# Side-chain choices in a minibinder against a SWIM zinc finger protein

The target is a SWIM zinc finger family protein from Plasticicumulans sp., possibly one domain of it: MSETLETLLTPMTLVRSTDRATLQRAQPYAEGDAITWLTVEPQRLEARVQGSRPQPYVVEFAVRNDELRRRCNCPMGNEGGFCKHLAAVALAWLAGRAAAGLTEGELPTIRRHLQSLPAAELVELLMQHAVEDQALRARLLR

The starting binder has 86 residues: DHGYKDRMRLLGKAMKDPEAAKAFHEFVRKIVEGKESQKKLFEEFMSKVLTPEQQKHFGFLNFMFQLPIFAEAMGEDAEAVYKALQ

A model of the two together, with the target as the first chain:
């Protein structure tokens, strides 16, 4: 199975890539408004992180050849270090994914409810969702 | 979900309180010892550091998934926490 950010950029990957001081310095960036998400895909994310200089740093995490690659154009990142900007983006991304995982914990209850509905009601639910979800429309029209 | 900022801010603020930090370290110690239910320990910890309204932002599995990160940030042994959670 091909690797993704979800399989490679884990809490333990972050812990093993960095240290306490860096994580502590990264937290204000992650909890504040310093991060602008440019791209978020299964195998790649890119973000800007507002640091101390006027121009924000660019941070990337990507899967290449089933390995996690990370890059930041700050001085430490250019030397190959795992900087606070990388840590902040990873923290924020993992926190968002953890929320999605909480939603997945509700899936058995949702499945049971859906299984109790008549087919006509299931169609209507899908139609309501399809009105606003372009990806779902594309799948249904194949 | 953009609600992650609110969750991180609540936890970060709570951990700056000395009593909350003490409760967190005790929670981690008990998780690593492995003698009590992890869910019970989580609920006791949350009740000590957050109001019932604030607790609604945190699910057990969500929080425990991130616990090695929180442990590392607070000076605990993240590897030991990770092993205890397996």
């Amino acid at each position: 199975m091909s690797e993704t950010l979800e399989t490679l950029l884990t809490p333990m990957t972050l812990v093993r890539s960095t240290d306490r001081a860096t994580l502590q310095r990264a937290q204000p960036y992650a909890e504040g408004d310093a991060i602008t998400w440019l791209t978020v895909e299964p195998q790649r994310l890119e973000a800007r992180v507002q640091g101390s200089r006027p121009q924000p740093y660019v941070v990337e995490f990507a899967v290449r050849n089933d390995e996690l690659r990370r890059r930041c154009n700050c001085p430490m990142g250019n030397e190959g270090g795992f900087c606070k900007h990388l840590a902040a983006v990873a923290l924020a991304w993992l926190a968002g994914r953890a929320a999605a995982g909480l939603t997945e914990g509700e899936l058995p209850t949702i499945r049971r409810h859906l299984q109790s509905l008549p087919a006509a009601e299931l169609v209507e639910l899908l139609m309501q969702h399809a009105v606003e979800d372009q990806a779902l429309r594309a799948r249904l029209l194949r | 979900d953009h609600g992650y900022k609110d969750r991180m801010r609540l936890l970060g603020k709570a951990m700056k309180d000395p009593e909350a930090a003490k409760a967190f370290h005790e929670f981690v110690r008990k998780i690593v010892e492995g003698k009590e239910s992890q869910k019970k320990l989580f609920e006791e910890f949350m009740s000590k550091v957050l109001t019932p309204e604030q607790q609604k932002h945190f699910g057990f599995l969500n929080f425990m998934f991130q616990l090695p990160i929180f442990a590392e940030a607070m000076g605990e042994d993240a590897e030991a926490v990770y092993k205890a959670l397996q």

The site is mostly helical. Binder helix 1 begins against target Ala30 to Asp33 and the alanine-rich stretch from Ala92 to Gly96. Binder helices 5 and 6 cover target Pro11 to Gln24, with helix 5 also reaching Leu94 and Ala98.

All structures here are predicted, and every verdict on binding comes from scoring their interfaces, not from measurement. Each round modifies the running best and is compared with it.

## Helices 5 and 6 and their surroundings

Round 1 makes the replacement A78L, which is predicted to be severely damaging. Ala78, in binder helix 6, rests against target Val15, whereas the leucine variant has no reliable docked arrangement. A methyl group may be all that fits here, so that a longer side chain pushes the helices apart. Alanine stays.

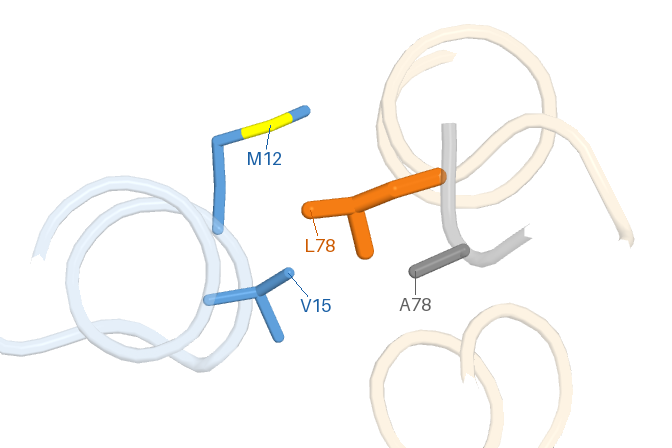
The A78L replacement beside target Met12 and Val15, with the old side chain gray, the new one orange and target residues blue. Each close-up shows one of several predicted models, with close polar atoms joined by dashes; some don't hold up in repeat predictions, and the text doesn't count them.

Round 2 introduces N62P, and the result is far inferior by the score. Asn62, in binder helix 5, touches target Ala98 and hydrogen-bonds to its backbone. With proline, the complex cannot be modelled with confidence. Proline cannot donate that bond and tends to distort helices, and either effect could contribute. The starting design remains the running best.

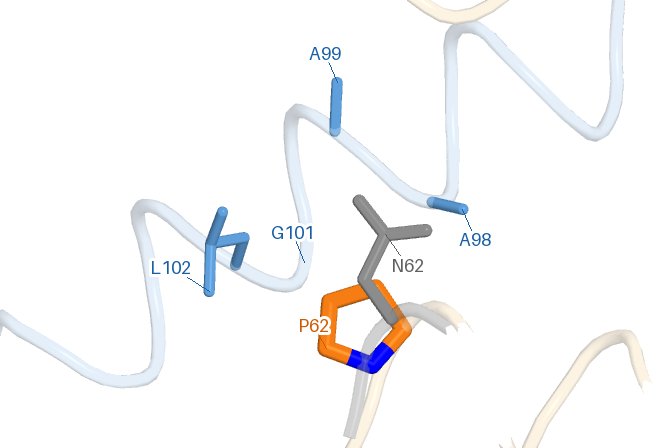
N62P with target Ala98, Ala99, Gly101 and Leu102.

Round 3 combines K40A, F65H and E72L, a set predicted to be strongly advantageous. Binder position 40, in helix 3, has no consistent target contact as either residue. In helix 5, His65 keeps the contact of Phe65 with target Pro11 but gives up Leu94 and Ala98. Leu72 retains the contacts of Glu72 with target Val15 and Leu23 and adds Asp19 and Arg20, while the backbone of binder Ala73 gains a hydrogen bond to Arg20.

Removing a carboxylate from beside two nonpolar side chains is a plausible benefit, since burying charge is costly. No replacement is tested alone, however, so the credit belongs to the set. All three enter the running best.

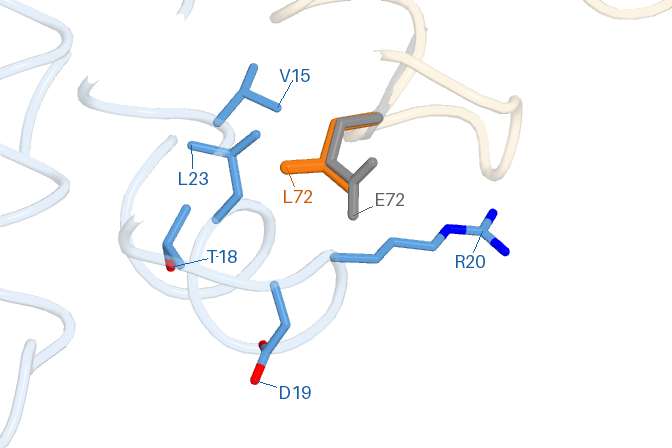
E72L among target Val15, Thr18, Asp19, Arg20 and Leu23.

Round 4 tests F58K, which is predicted to be highly damaging. Phe58 lies in the binder loop before helix 5 and makes no lasting contact with the target, yet the lysine variant finds no dependable placement. Interface contacts do not explain this. The ring may support the binder's own fold in a way a charged chain cannot, and it is retained.

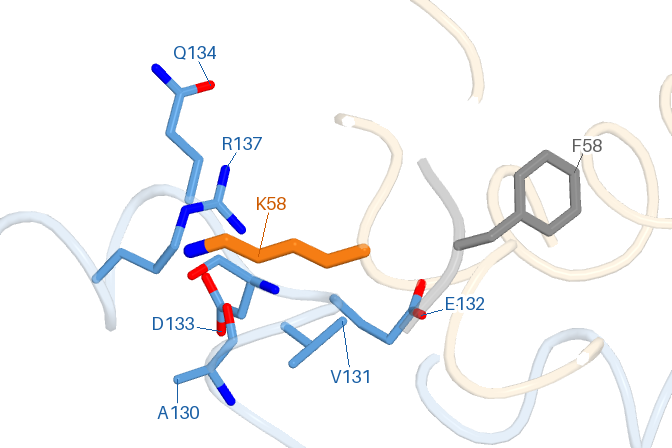
F58K shown with target Ala130 to Gln134 and Arg137.

## Across helices 1, 5 and 6

Round 5 brings together R7I, M8N and A78L, and the variant is far inferior by the score. In binder helix 1, Arg7 donates a hydrogen bond to the backbone of target Ala95, and Met8 lies against Ala30 and Glu31. The variant docks differently. Ile7 and Leu78 have no stable target contacts, while Asn8 hydrogen-bonds to target Thr10 and the Thr7 backbone and touches Met12.

New hydrogen bonds evidently need not mean a better interface. Because A78L is already damaging alone, little can be concluded about the other two replacements. None is kept.

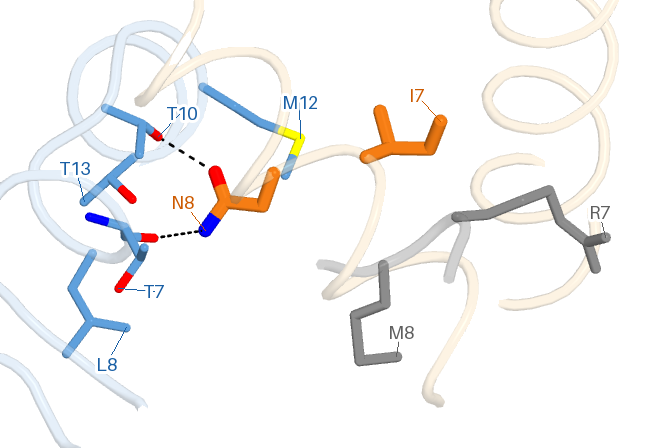
M8N and R7I with target Thr7, Leu8, Thr10, Met12 and Thr13.

Round 6 applies G59D, A73Q and A78I, with heavy damage predicted. Binder loop position 59 has no regular target contact before or after. Gln73 keeps the backbone bond to target Arg20, loses the one to Gln24, and adds a contact with Leu23 and a hydrogen bond to Gln27. Ile78 still meets target Val15. Elsewhere, binder Ile69 gains target Leu91 and binder Tyr4 loses target Ala92.

These exchanges do not clearly account for so large a drop. Crowding at position 78 would agree with round 1, but losing a flexible loop glycine could also matter. The set is discarded.

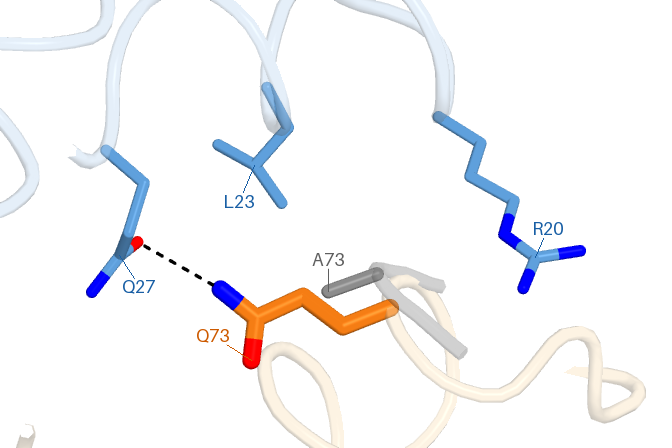
A73Q beside target Arg20, Leu23 and Gln27.

Round 7 makes F60M, I69Y and A73S, all in binder helix 5, and the design is much inferior by the score. In the running best, Phe60 has no persistent target contact, Ile69 sits against target Pro11 and Leu14, and the Ala73 backbone bonds to target Arg20 and Gln24. The variant yields no trustworthy complex. Tyrosine may be too bulky for the isoleucine's nonpolar niche, although the three effects cannot be separated. The running best stands.

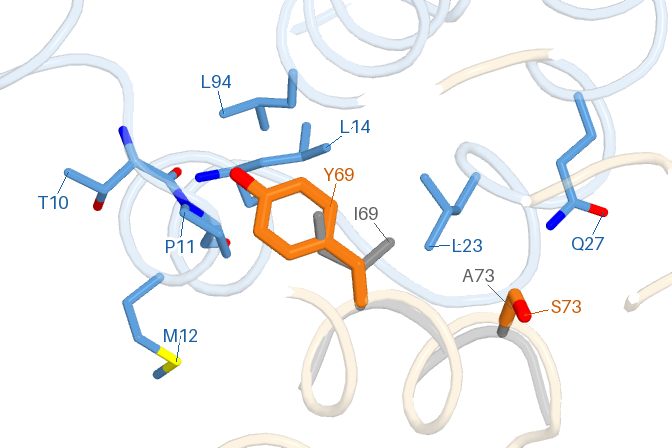
I69Y and A73S with target Pro11, Met12, Leu14, Leu23, Gln27 and Leu94.

Round 8 joins Y4A, E79D and Y82F, which together are predicted to be very damaging. Binder Tyr4 spans target Ala92, Ala95 and Gly96, but alanine reaches only Ala95. In helix 6, the shorter Asp79 preserves the salt bridge to target Arg16 while losing Met12, which Phe82 touches just as Tyr82 does. Binder Met8 gains target Ala95, and binder Lys5 loses its packing against target Glu31.

Shortening two side chains probably leaves too much surface uncovered, though no single replacement can be blamed. All three are dropped.

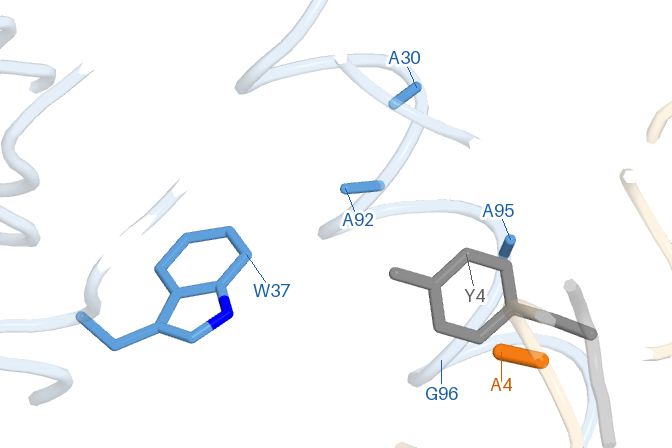
Y4A with target Ala30, Trp37, Ala92, Ala95 and Gly96.

## Facing target Ala98, Ala30 and Pro11

Round 9 tries N62E, and it is inferior by the score. In the running best, binder Asn62 no longer holds a steady target contact, and glutamate only grazes target Ala98 and Leu102. Those nonpolar residues offer nothing to offset a negative charge, which may explain the cost. Asparagine stays, having outperformed both proline and glutamate.

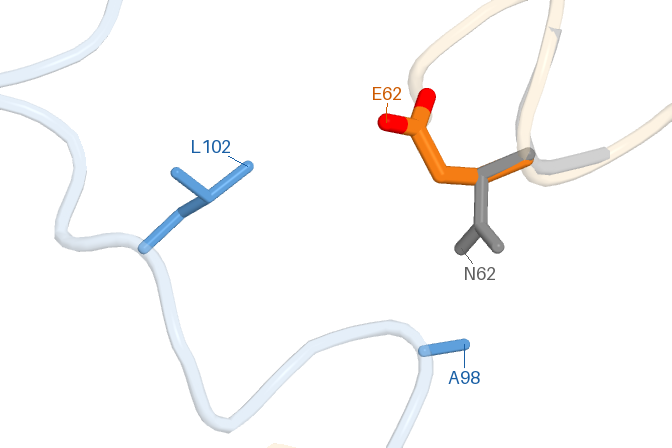
N62E near target Ala98 and Leu102.

In round 10, the replacement M8F is predicted to be damaging. Binder Met8 touches target Ala30 and Glu31; phenylalanine keeps Glu31 but trades Ala30 for Ala95. A rigid ring may fit this space less well than an aliphatic chain, so methionine remains.

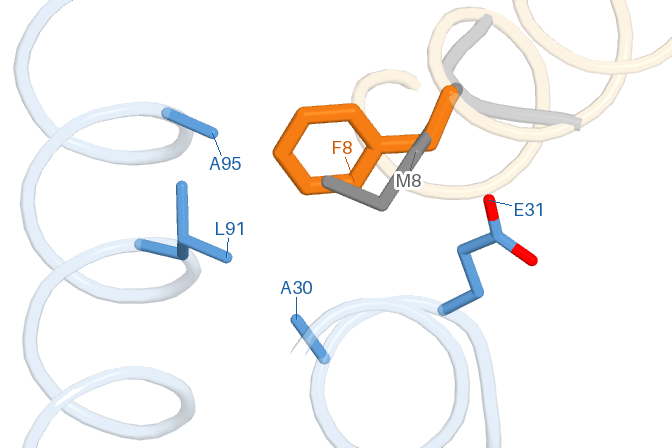
M8F among target Ala30, Glu31, Leu91 and Ala95.

Round 11 makes H65L, giving a design inferior by the score. Binder His65 rests on target Pro11, which leucine only brushes, and a new contact between binder Ile69 and target Leu23 does not compensate. Both phenylalanine and histidine pack against this proline, suggesting that a flat ring suits it better than a branched chain. Histidine is kept.

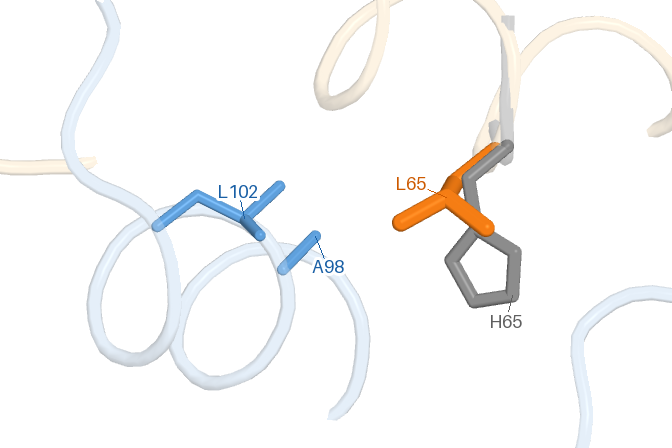
H65L shown with target Ala98 and Leu102.

Round 12 tests M8L, which is predicted to be tolerated, with essentially no change. Leucine at binder position 8 keeps target Ala30, releases Glu31 and reaches Leu91 and Ala95. Binder Ala73 also picks up target Leu23. Both methionine and leucine touch Ala30 while phenylalanine does not, so a medium-sized aliphatic chain seems to fit best. Without a clear gain, Met8 stays.

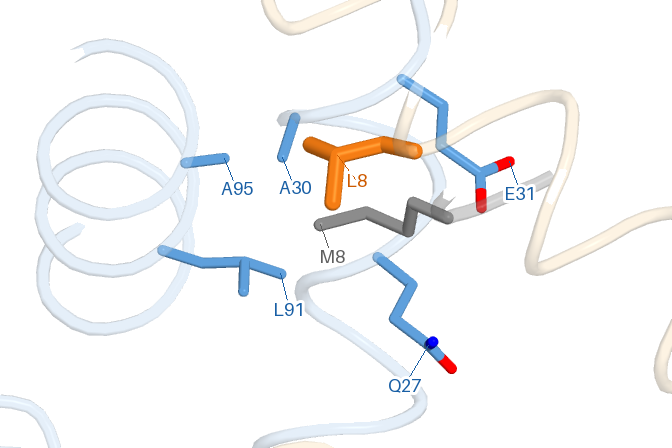
M8L among target Gln27, Ala30, Glu31, Leu91 and Ala95.

## The patch around target Leu23 and the face of helix 1

Round 13 introduces L72F, and the two designs are about level by the score. Binder Phe72 covers target Val15, Asp19, Arg20 and Leu23 as leucine does, adding Thr18 and a backbone hydrogen bond to Arg20. Binder Met8 and Gln66 gain target Gln27 and Ala95, respectively, but binder Ala73 loses its backbone bonds to target Arg20 and Gln24. Gains and losses appear to cancel at a patch with room for either hydrophobic residue. Leu72 remains.

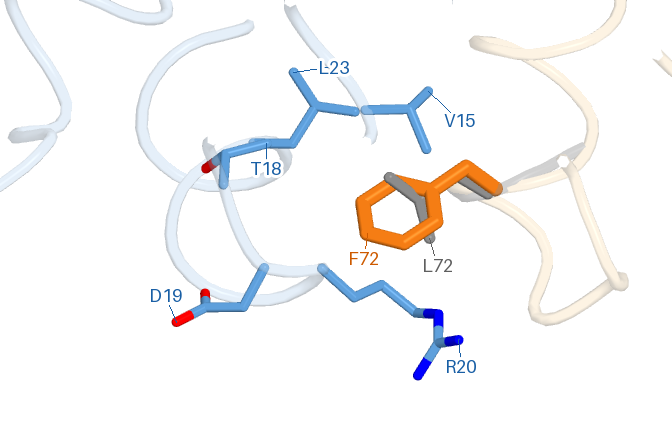
L72F against target Val15, Thr18, Asp19, Arg20 and Leu23.

Round 14 combines M8V, F58K and G75D, and severe damage is predicted. Beforehand, binder Met8 meets target Ala30 and Glu31, Phe58 has no steady partner on the target, and the loop residue Gly75 skims target Arg20. Afterwards, no convincing docking emerges. F58K does the same by itself, so this round says little about Val8 or Asp75. The running best is unchanged.

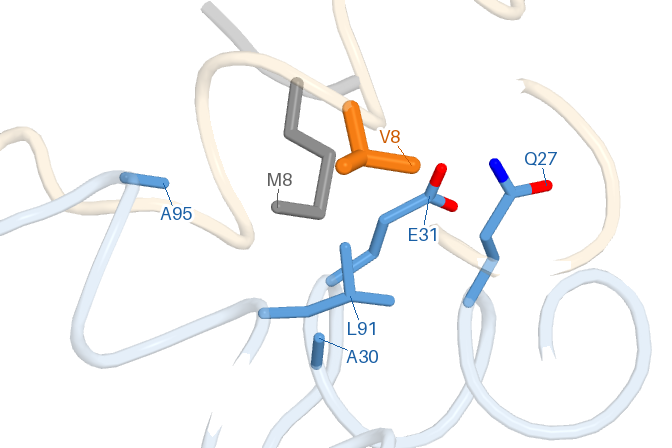
M8V with target Gln27, Ala30, Glu31, Leu91 and Ala95.

Round 15 makes R7Y, which is superior by the score. Binder Arg7 offers a hydrogen bond to the backbone of target Ala95, whereas tyrosine lies across Ala95, Ala98 and Ala99. Small alanine side chains leave a shallow nonpolar surface, which a broad ring probably covers better than a charged chain does.

The neighbours adjust too. Binder Tyr4 leaves target Gly96 to pack against and hydrogen-bond with Trp37, and the binder Met8 backbone bonds to target Gln27. Binder Arg9 loses its bond to the target Glu31 backbone, and binder Leu72 loses target Arg20. Tyr7 joins the running best.

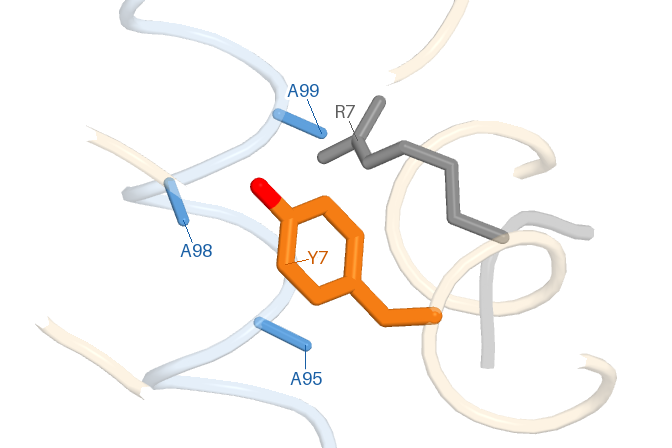
R7Y over target Ala95, Ala98 and Ala99.

Round 16 tries Y4R, predicted to be tolerated but no real improvement. Arginine at binder position 4 gives up target Trp37, keeps Ala92 and Ala95, and hydrogen-bonds to the backbones of Ala30 and Gly32. Binder Arg9 gains a salt bridge to target Glu31. Meanwhile, binder Lys5 loses target Glu31 and Gly32, and binder Ile69 loses target Leu94. Arginine's long chain seems able to replace much of the ring's packing, with one polar network exchanged for another. Tyr4 is retained.

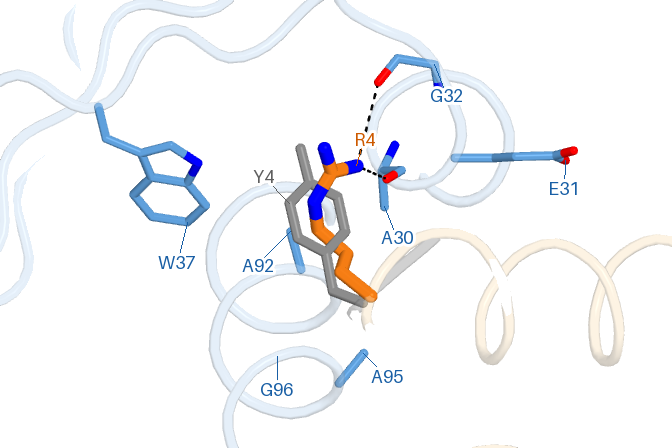
Y4R among target Ala30, Glu31, Gly32, Trp37, Ala92, Ala95 and Gly96.

## What the target wants from a binder

The overall best design comes from round 15 and carries R7Y, K40A, F65H and E72L. It is far superior to the start by the score, and its interface is predicted with confidence.

Its sequence is: DHGYKDYMRLLGKAMKDPEAAKAFHEFVRKIVEGKESQKALFEEFMSKVLTPEQQKHFGFLNFMHQLPIFALAMGEDAEAVYKALQ

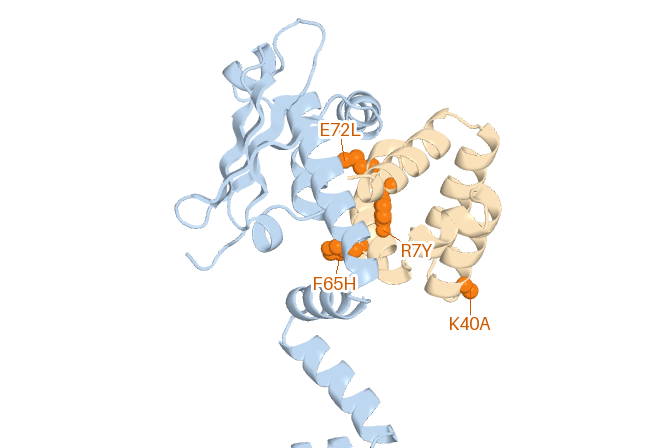
The final complex, with the target pale blue, the binder pale orange and side chains that differ from the start as orange spheres.

On binder helix 1, the predictions favor tyrosine at position 7 over target Ala95, Ala98 and Ala99. Position 4 suits a large residue that both packs and hydrogen-bonds, either tyrosine or arginine, and position 8 suits methionine or leucine beside target Ala30. Binder Lys5 supplies a salt bridge to target Asp33, although it is never varied.

On binder helices 5 and 6, they favor asparagine at 62, a ring such as histidine at 65 against target Pro11, and leucine or phenylalanine at 72 against target Val15 and Leu23. Alanine is preferred at 78. Binder Ile69 covers target Pro11, Leu14 and Leu94, binder Ala73 bonds through its backbone to target Gln24, and binder Glu79 and Tyr82 meet target Met12, with Glu79 also pairing with Arg16. These four are varied only in combinations, so their individual requirements remain uncertain.

The predictions argue against added bulk at binder position 78, proline or glutamate at 62, phenylalanine at 8 and leucine at 65. They also disfavor lysine in place of binder Phe58, which appears to matter without directly holding the target.